The starting design was an antibody Fv set against a MafI family immunity protein from Propionibacteriales.

Target: MDLTSYEEIAGQLHGLLIRLDDRLPGKDITLIAEFIDANELGLALEQMADVLSEDEQPLAPDERADMLALVERMQMGNRVAGALRYCPPK

Starting design: VH: EVKLEESGGGLVQPGGSMKLSCAASGFTFSDYWMNWVRQSPEKGLEWVAEIQIEKLGNAIYYAESVKERFTILRDDSKSSVYLQMNSLRAEDTGIYYCSRLKNLRGEDYTFYMDVWGAGTTVTVSS VL: DIQMTQSPTSLSASVGETVTITCRTSENFELLITWYQQKQGKSPQVLVYNNNNLADGVPSRFSGSGSGTQYSLKINSLQPEDFGTYYCQHIYDNPITFGGGTKLEIK

Predicted complex (target, then binder):
């Protein structure tokens, strides 16, 4: 993955943090942002999904799709997709 | 004994309607996500619909081939899940199973259909 | 959507042989695949979940493996009760999908 791709994915993750602000606790927003800033982009997305899943927070179709598109782009496993199955539709 | 029993299948003309029922026993039905899966010689097993639990807003998902024609419903007081099928087509012909989804949180999330009923046959023919 | 292609579509083998059934996926990333067995006239039953974990009561002659785009179910030392149809499944994303099935027949 090249530097431009890292910057694009980080931007998309920061955008998701803004969109999900009302559904993520402040401590988790801080941790996820720290992962993004450290270029731990997979961990950032996994943490985001795990927190949403644990709290069973609702997701709109486009929010779900955008998170799953990042899974595909970063060639991640099933953890995020599995977590998001516990997030009801918005 | 954990058990699922489907009923309501039979012969129906194209364009017709039919309602399938699945009665559950031997477990706390309201804790489990439920699915309908159908089987035909042409396509093998084909997922049809899922309904989750009240805690998750009774979230519902459909296969694209049945969306807007089929409705999945659950009634926790009767430990039952239903499939209302409208505008039936020949390609809807098959054996319809209800299944219980095992779901476990953990390092890897785990999902599989651990209990199946014996199935009920739906035939859509002139 | 993740598409699942099983091979072979059908297979003839003798009791005591070892066979492998393959499920290929349309996506090139790590998946967790579930395998089901369906005996003639019966409903499906889970054999293996998350690629390589045996469901309760499944004999150790069954094993699952795979990564990337290719996942396999291996049956060592076939027994008479192993004949039937086998399906792979992806269930972590919507839509849930099954492979087309592999019918295992006695030779």
């Amino acid at each position: 993955m090249d530097l431009t791709s890292y910057e694009e994915i980080a931007g998309q993750l920061h955008g998701l943090l803004i969109r999900l602000d009302d559904r993520l606790p402040g401590k988790d927003i801080t941790l996820i942002a720290e992962f993004i800033d450290a270029n731990e982009l997979g961990l950032a997305l996994e943490q985001m999904a795990d927190v949403l899943s644990e709290d069973e927070q609702p997701l709109a179709p486009d929010e779900r799709a955008d998170m799953l598109a990042l899974v595909e782009r970063m060639q991640m496993g099933n953890r995020v997709a599995g977590a998001l199955r516990y997030c009801p539709p918005k | 004994e954990v058990k699922l029993e489907e009923s309501g299948g039979g012969l129906v003309q194209p364009g017709g309607s039919m309602k399938l029922s699945c009665a559950a026993s031997g477990f706390t039905f309201s804790d489990y996500w439920m699915n309908w899966v159908r089987q035909s010689p042409e396509k093998g097993l084909e997922w049809v619909a899922e309904i989750q639990i009240e805690k998750l807003g009774n979230a519902i998902y459909y296969a694209e081939s049945v969306k807007e024609r089929f409705t999945i419903l659950r009634d926790d007081s009767k430990s039952s899940v239903y499939l209302q099928m409208n505008s039936l087509r020949a390609e809807d012909t098959g054996i319809y199973y209800c299944s219980r989804l095992k779901n476990l949180r953990g390092e890897d999330y785990t999902f599989y259909m651990d209990v199946w009923g014996a199935g009920t046959t739906v035939t859509v023919s002139s | 959507d993740i598409q699942m292609t099983q091979s072979p579509t059908s297979l003839s083998a003798s009791v005591g042989e070892t066979v492998t059934i393959t499920c290929r996926t349309s996506e090139n990333f790590e998946l967790l695949i579930t395998w089901y067995q369906q005996k003639q006239g019966k409903s499906p039953q889970v054999l293996v979940y998350n690629n390589n974990n045996l469901a309760d009561g499944v004999p150790s002659r069954f094993s699952g493996s795979g990564s990337g785009t290719q996942y396999s179910l291996k049956i060592n030392s076939l027994q008479p009760e192993d004949f039937g149809t086998y399906y792979c499944q992806h269930i972590y994303d919507n839509p849930i999908t099954f492979g087309g099935g592999t019918k295992l027949e006695i030779k």

All structures and outcomes here were predicted by a structural model, and none was verified by measurement. Numbering is sequential along each chain; binder residues are marked heavy or light, and unmarked ones belong to the target.

The heavy chain sat over the helical residues R85 and Y86. Heavy W33 and heavy F111 lay against both, heavy E50 formed a salt bridge with R85, and heavy K55 and heavy R105 paired with loop residue E56. The light chain rested near E72 and N78.

## Candidate 1

The swaps were heavy G57R, where glycine had no lasting contact, and light L32V, where leucine touched N78. In silico, affinity improved over the starting design. The arginine lay against P58 and P88 while the valine kept N78, so the added loop contact may have helped, though neither swap was tested alone. Both were carried forward.

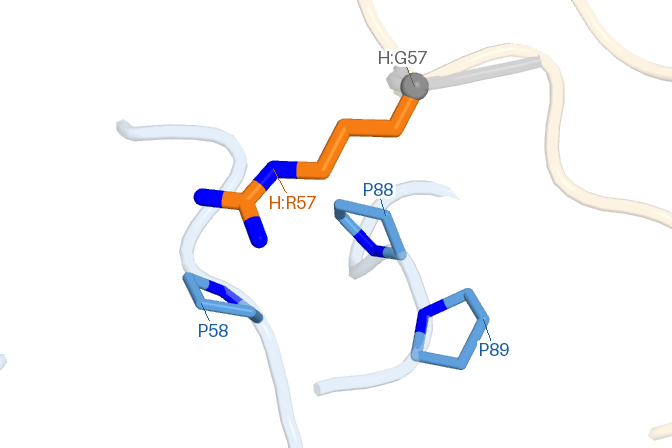
Heavy G57R near P58, P88 and P89, with the old side chain gray, the new one orange and target residues blue. Here and below, any dashes link polar atoms that lie close in one sampled model; the text follows the consensus of the predictions, so the two can differ.

## Candidate 2

Heavy L56G, R57Y and F111K came with light Y92R. The old heavy residues covered E56, P58, G82, R85, Y86 and P88, and the light tyrosine touched A81. The set was a large predicted loss for binding. No reliable pose emerged, though lysine near R85 plausibly brought repulsion.

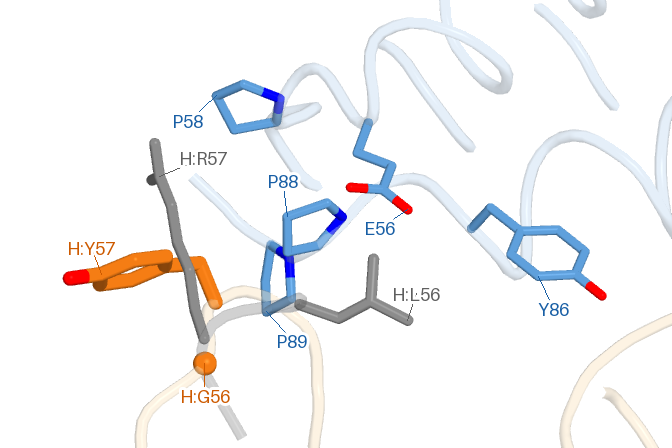
Heavy R57Y and L56G laid onto the earlier pose, near E56, P58, Y86 and P88.

## Candidate 3

Heavy Q52N shortened a side chain hydrogen-bonded to the R85 backbone, and light L31Y replaced one that grazed N78. The computed verdict was that binding worsened against the best design so far. The asparagine only brushed R85, perhaps too short to bond, and the tyrosine still grazed N78. Heavy E107 gained a backbone hydrogen bond to R79.

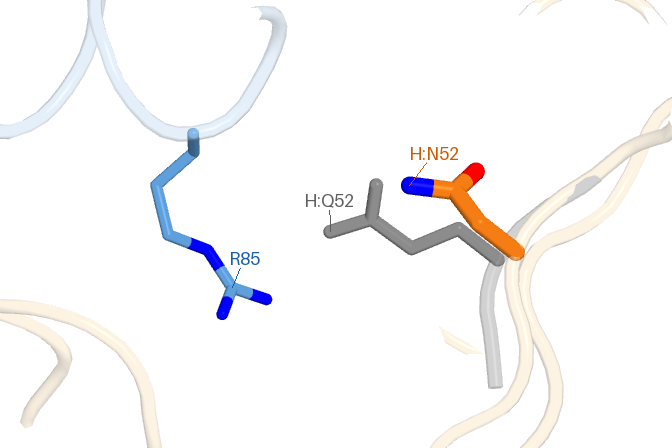
Heavy Q52N beside R85.

## Candidate 4

Heavy K55R and N103S changed residues bonded to E56 and Y86, respectively. Light E27A removed an acid near E72, and light V32L restored leucine against N78. In the model, the swaps made the binder stickier than the best design so far, and all were kept.

The arginine held the salt bridge, the serine only skimmed Y86, and the leucine added a backbone hydrogen bond to N78. Relief of repulsion at E72 was a plausible contributor, but was not isolated.

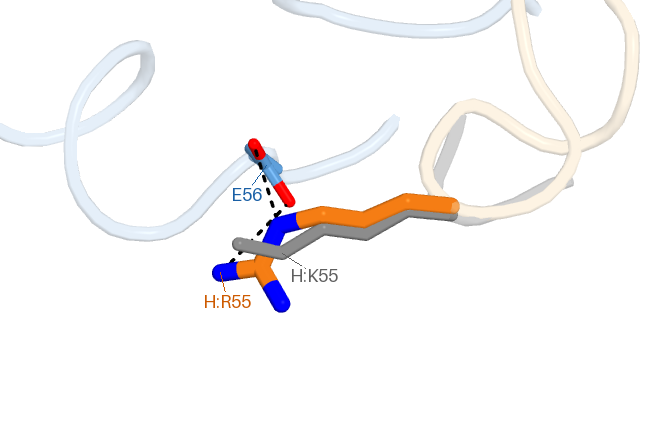
Heavy K55R beside E56.

## Candidate 5

Heavy R55K changed a salt-bridge partner of E56, and light N52Y a residue clear of the target. Predicted affinity was on par with the best design so far, which stayed in place. Lysine kept the bridge, suggesting either positive side chain could serve. The tyrosine found no partner, while light D93 reached L68.

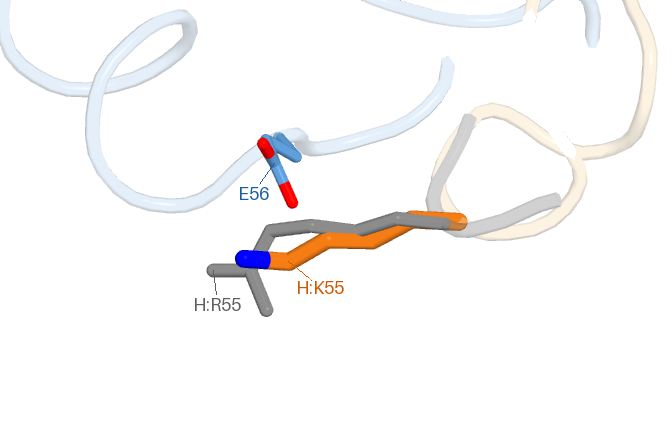
Heavy R55K beside E56.

## Candidate 6

Heavy R55K, at the E56 bridge, was now paired with light P95Q, where proline had no stable contact. The pair was a predicted gain for binding and was carried forward.

The glutamine made no contact either, but light N94 hydrogen-bonded to R85 and light D93 met L68, while some contact with N78 was lost. Since heavy R55K had also appeared in a neutral candidate, the likelier explanation was that removing proline let light CDR3 settle differently.

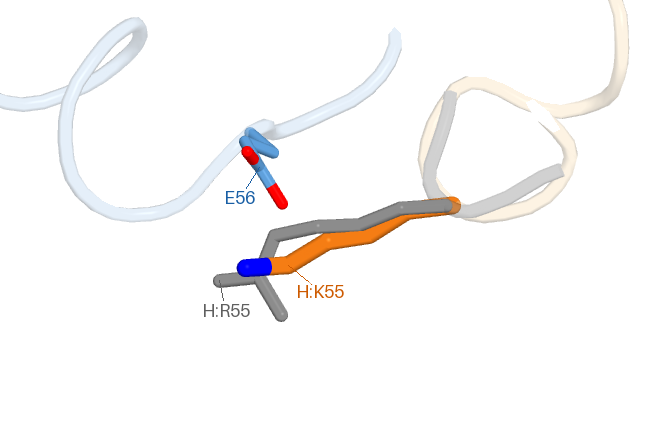
Heavy R55K next to E56.

## Candidate 7

Heavy L101Y and light L31I replaced leucines that grazed R85 and N78, respectively. The modelled verdict was weaker binding than the best design so far. Both new residues stayed marginal, and heavy Y109 lost touch with S53. The contacts did not clearly explain the decline.

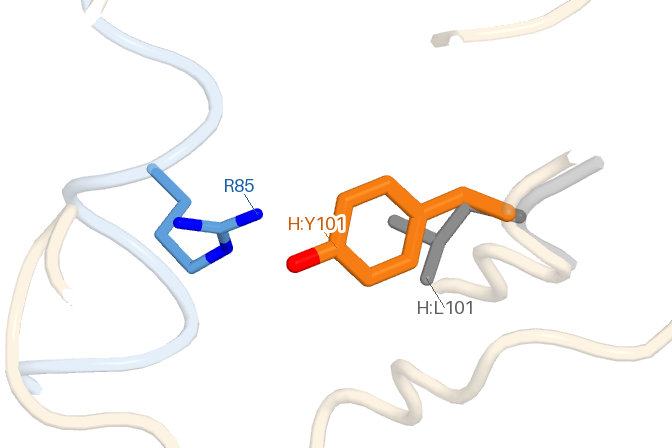
Heavy L101Y beside R85.

## Candidate 8

Heavy R105L replaced an arginine bonded to S53 and E56. Heavy E107I and D108Y changed residues at R79, and light Y92W one at A81. The swaps left the binder less sticky in the model. Leucine kept only Y86, and the backbone bond to R79 disappeared. Tryptophan spread across L68, V71 and A81, apparently too little to offset the lost polar bonds.

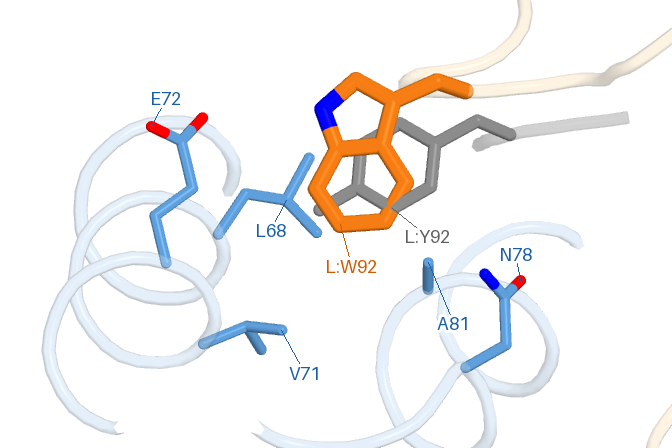
Light Y92W near L68, V71 and A81.

## Candidate 9

Heavy W33F, L101P and E107N came with light L32G. The old heavy residues met R85, Y86 and R79, and the light leucine N78. In silico, affinity fell far below the best design so far. The new residues made faint contact at most, and heavy F111 slipped off G82 and Y86. Smaller side chains and a loop proline may have loosened the central patch.

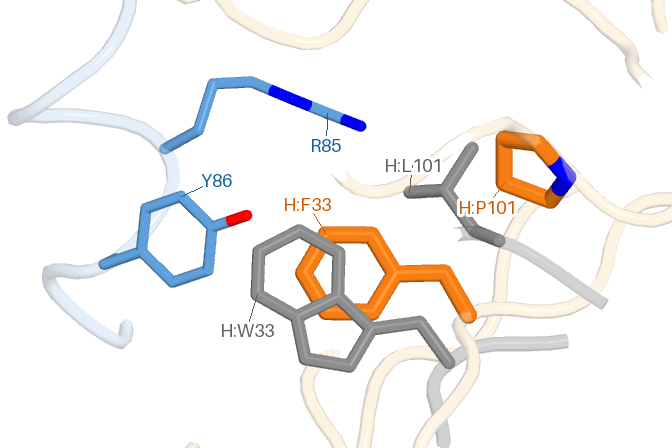
Heavy W33F and L101P near R85 and Y86.

## Candidate 10

Heavy L56G removed a leucine touching E56, Y86 and P88, and heavy Y109W replaced the tyrosine bonded to D50. Light F29W and L32F changed contacts with E72 and N78. Together they were a large computed loss for binding.

The new aromatics all found contacts, but glycine had none, the D50 bond vanished and heavy K55 lost its salt bridge. Extra bulk seemingly could not replace those interactions.

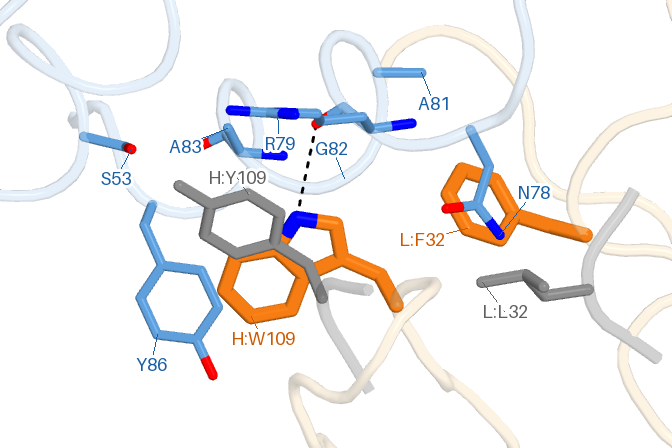
Heavy Y109W and light L32F near N78, R79, A81, G82 and Y86.

## Candidate 11

Heavy E50Q neutralized the salt-bridge partner of R85. Heavy R57T and A59L changed residues against P58, P88 and P89, and light L31F one grazing N78. The predicted verdict was much worse binding. The model could not place the binder with confidence, so the lost charge pair remained only a suspect.

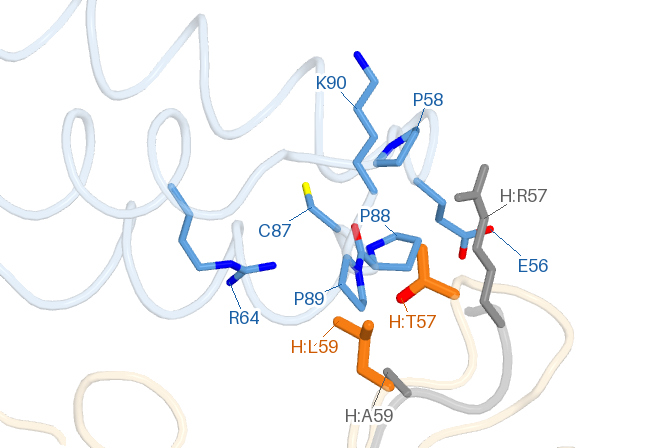
Heavy R57T and A59L laid onto the earlier pose, near P58, P88 and P89.

## Candidate 12

Heavy E50F removed the same acid, and heavy F111Y added a hydroxyl to the ring lying on G82, R85 and Y86. The modelled binder became far less sticky. The new phenylalanine had no stable contact, the new tyrosine only brushed R85, and heavy Y109 lost D50. Fresh hydrogen bonds to R85 and Y86 were apparently poor substitutes for the salt bridge and close fit.

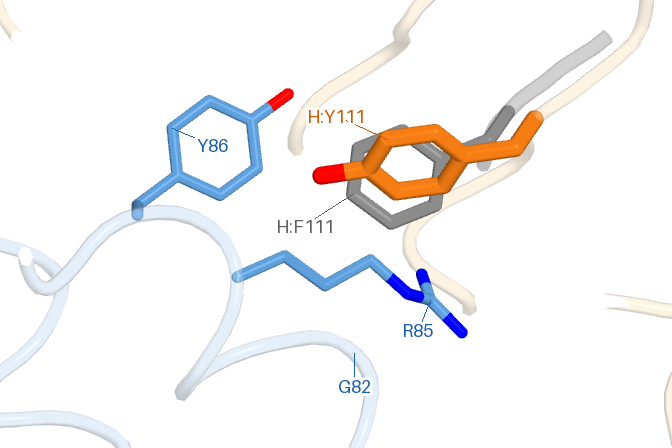
Heavy F111Y near G82, R85 and Y86.

## Candidate 13

Heavy R57I, E107W, D108W and F111R replaced residues touching P58, P88, R79 and the patch around R85. Computed affinity declined steeply from the best design so far. There was no dependable pose to read; crowding by adjacent tryptophans and repulsion from R85 were both possible.

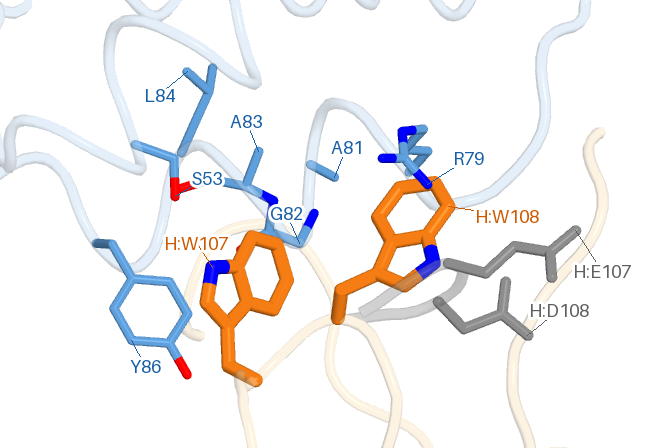
Heavy D108W and E107W laid onto the earlier pose, near S53, R79 and Y86.

## Candidate 14

Heavy L104S and light L31I changed residues skimming Y86 and N78. Light E30F replaced one whose backbone bonded to N78, and light N94L one bonded to R85. The set was predicted to be binding-neutral and was not kept.

Serine gained a backbone bond to Y86, phenylalanine kept one to N78, and isoleucine stayed marginal. Leucine traded the R85 bond for contact with R64. Gains and losses may have cancelled.

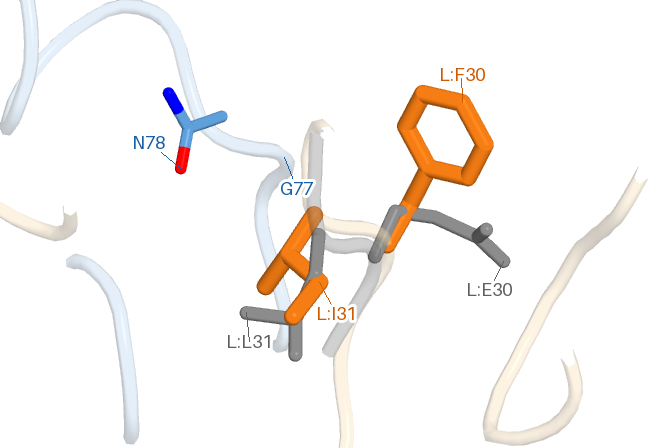
Light E30F and L31I near G77 and N78.

## Candidate 15

Heavy L101F and S103N changed residues grazing R85 and Y86, heavy F111P removed the ring covering both, and light Y92H altered a contact with A81. The computed verdict was that binding worsened greatly. Asparagine settled against Y86, but the other new residues hardly reached the target, and heavy Y109 lost D50 and S53. Losing the central ring was a likely contributor.

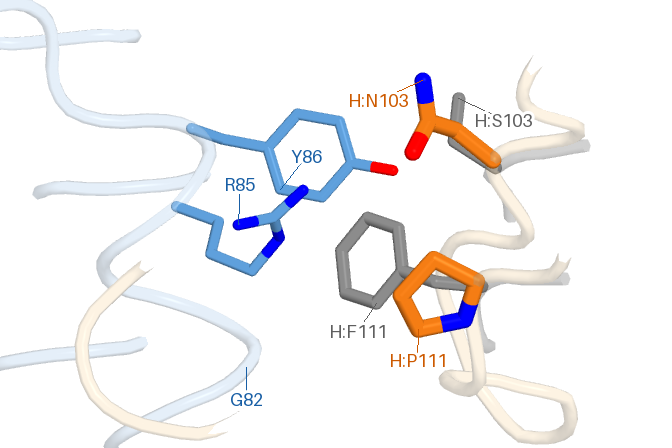
Heavy F111P and S103N near G82, R85 and Y86.

## Candidate 16

Heavy W33F, R105K, Y109D and F111D all replaced residues lying against Y86. In the model, they made the binder less sticky than the best design so far. Of these, only the lysine still met Y86, and heavy D109 had no lasting contact. Heavy D111 formed a salt bridge with R85, which probably could not repay the lost aromatic surface.

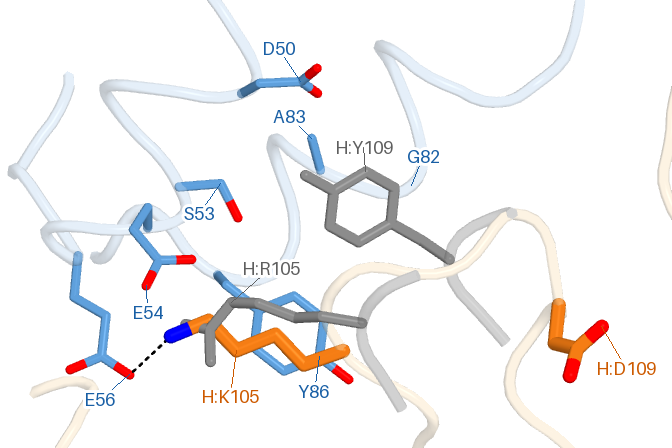
Heavy R105K and Y109D near D50, S53, E56 and Y86.

## Candidate 17

Heavy Q52D and S103D changed residues that by now only brushed R85 and Y86. Heavy R105N and F111D replaced close partners of E56 and R85, respectively. In silico, affinity dropped far below the best design so far. Heavy D103 bonded to Y86 and heavy D111 to R85, but the other swapped positions lost contact. The more negative binder may have suited the target's nearby acids poorly.

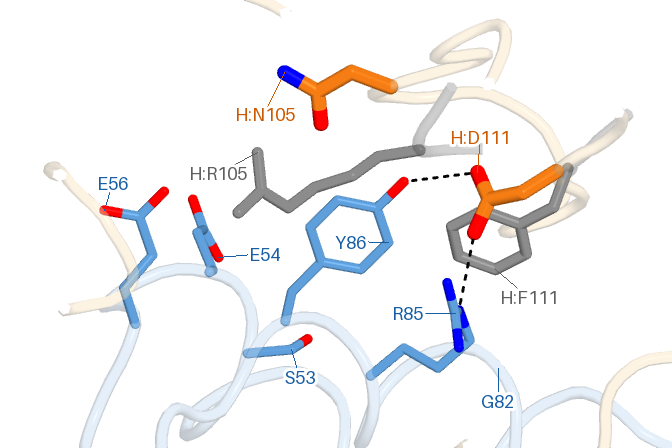
Heavy F111D and R105N near S53, E56, R85 and Y86.

## The resulting design

Candidate 6 was the overall best, with a confidently modelled interface and far better predicted binding than the start. Its net swaps were heavy G57R and N103S, and light E27A and P95Q.

Final design: VH: EVKLEESGGGLVQPGGSMKLSCAASGFTFSDYWMNWVRQSPEKGLEWVAEIQIEKLRNAIYYAESVKERFTILRDDSKSSVYLQMNSLRAEDTGIYYCSRLKSLRGEDYTFYMDVWGAGTTVTVSS VL: DIQMTQSPTSLSASVGETVTITCRTSANFELLITWYQQKQGKSPQVLVYNNNNLADGVPSRFSGSGSGTQYSLKINSLQPEDFGTYYCQHIYDNQITFGGGTKLEIK

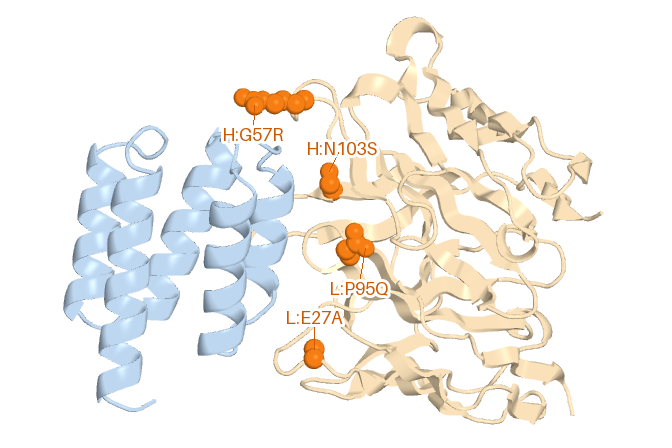
The final complex, with the target pale blue, the binder pale orange and side chains differing from the start as orange spheres.

Because swaps came in groups, the preferences at each position are inferences. The predictions favored aromatic cover over G82, R85 and Y86 from heavy W33, Y109 and F111, with the tyrosine also bonding to D50. They favored matched charges around it: an acid at heavy 50 for R85, and lysine or arginine at heavy 55 plus arginine at heavy 105 for E56. At the rim, they favored leucine at heavy 56, arginine at heavy 57 against the prolines, a neutral residue at light 27 and glutamine over proline at light 95.

Every candidate that replaced heavy W33, E50, L56, R57, R105, Y109 or F111 was predicted to bind worse. The predictions argued against trading those side chains for extra bulk or new polar bonds elsewhere.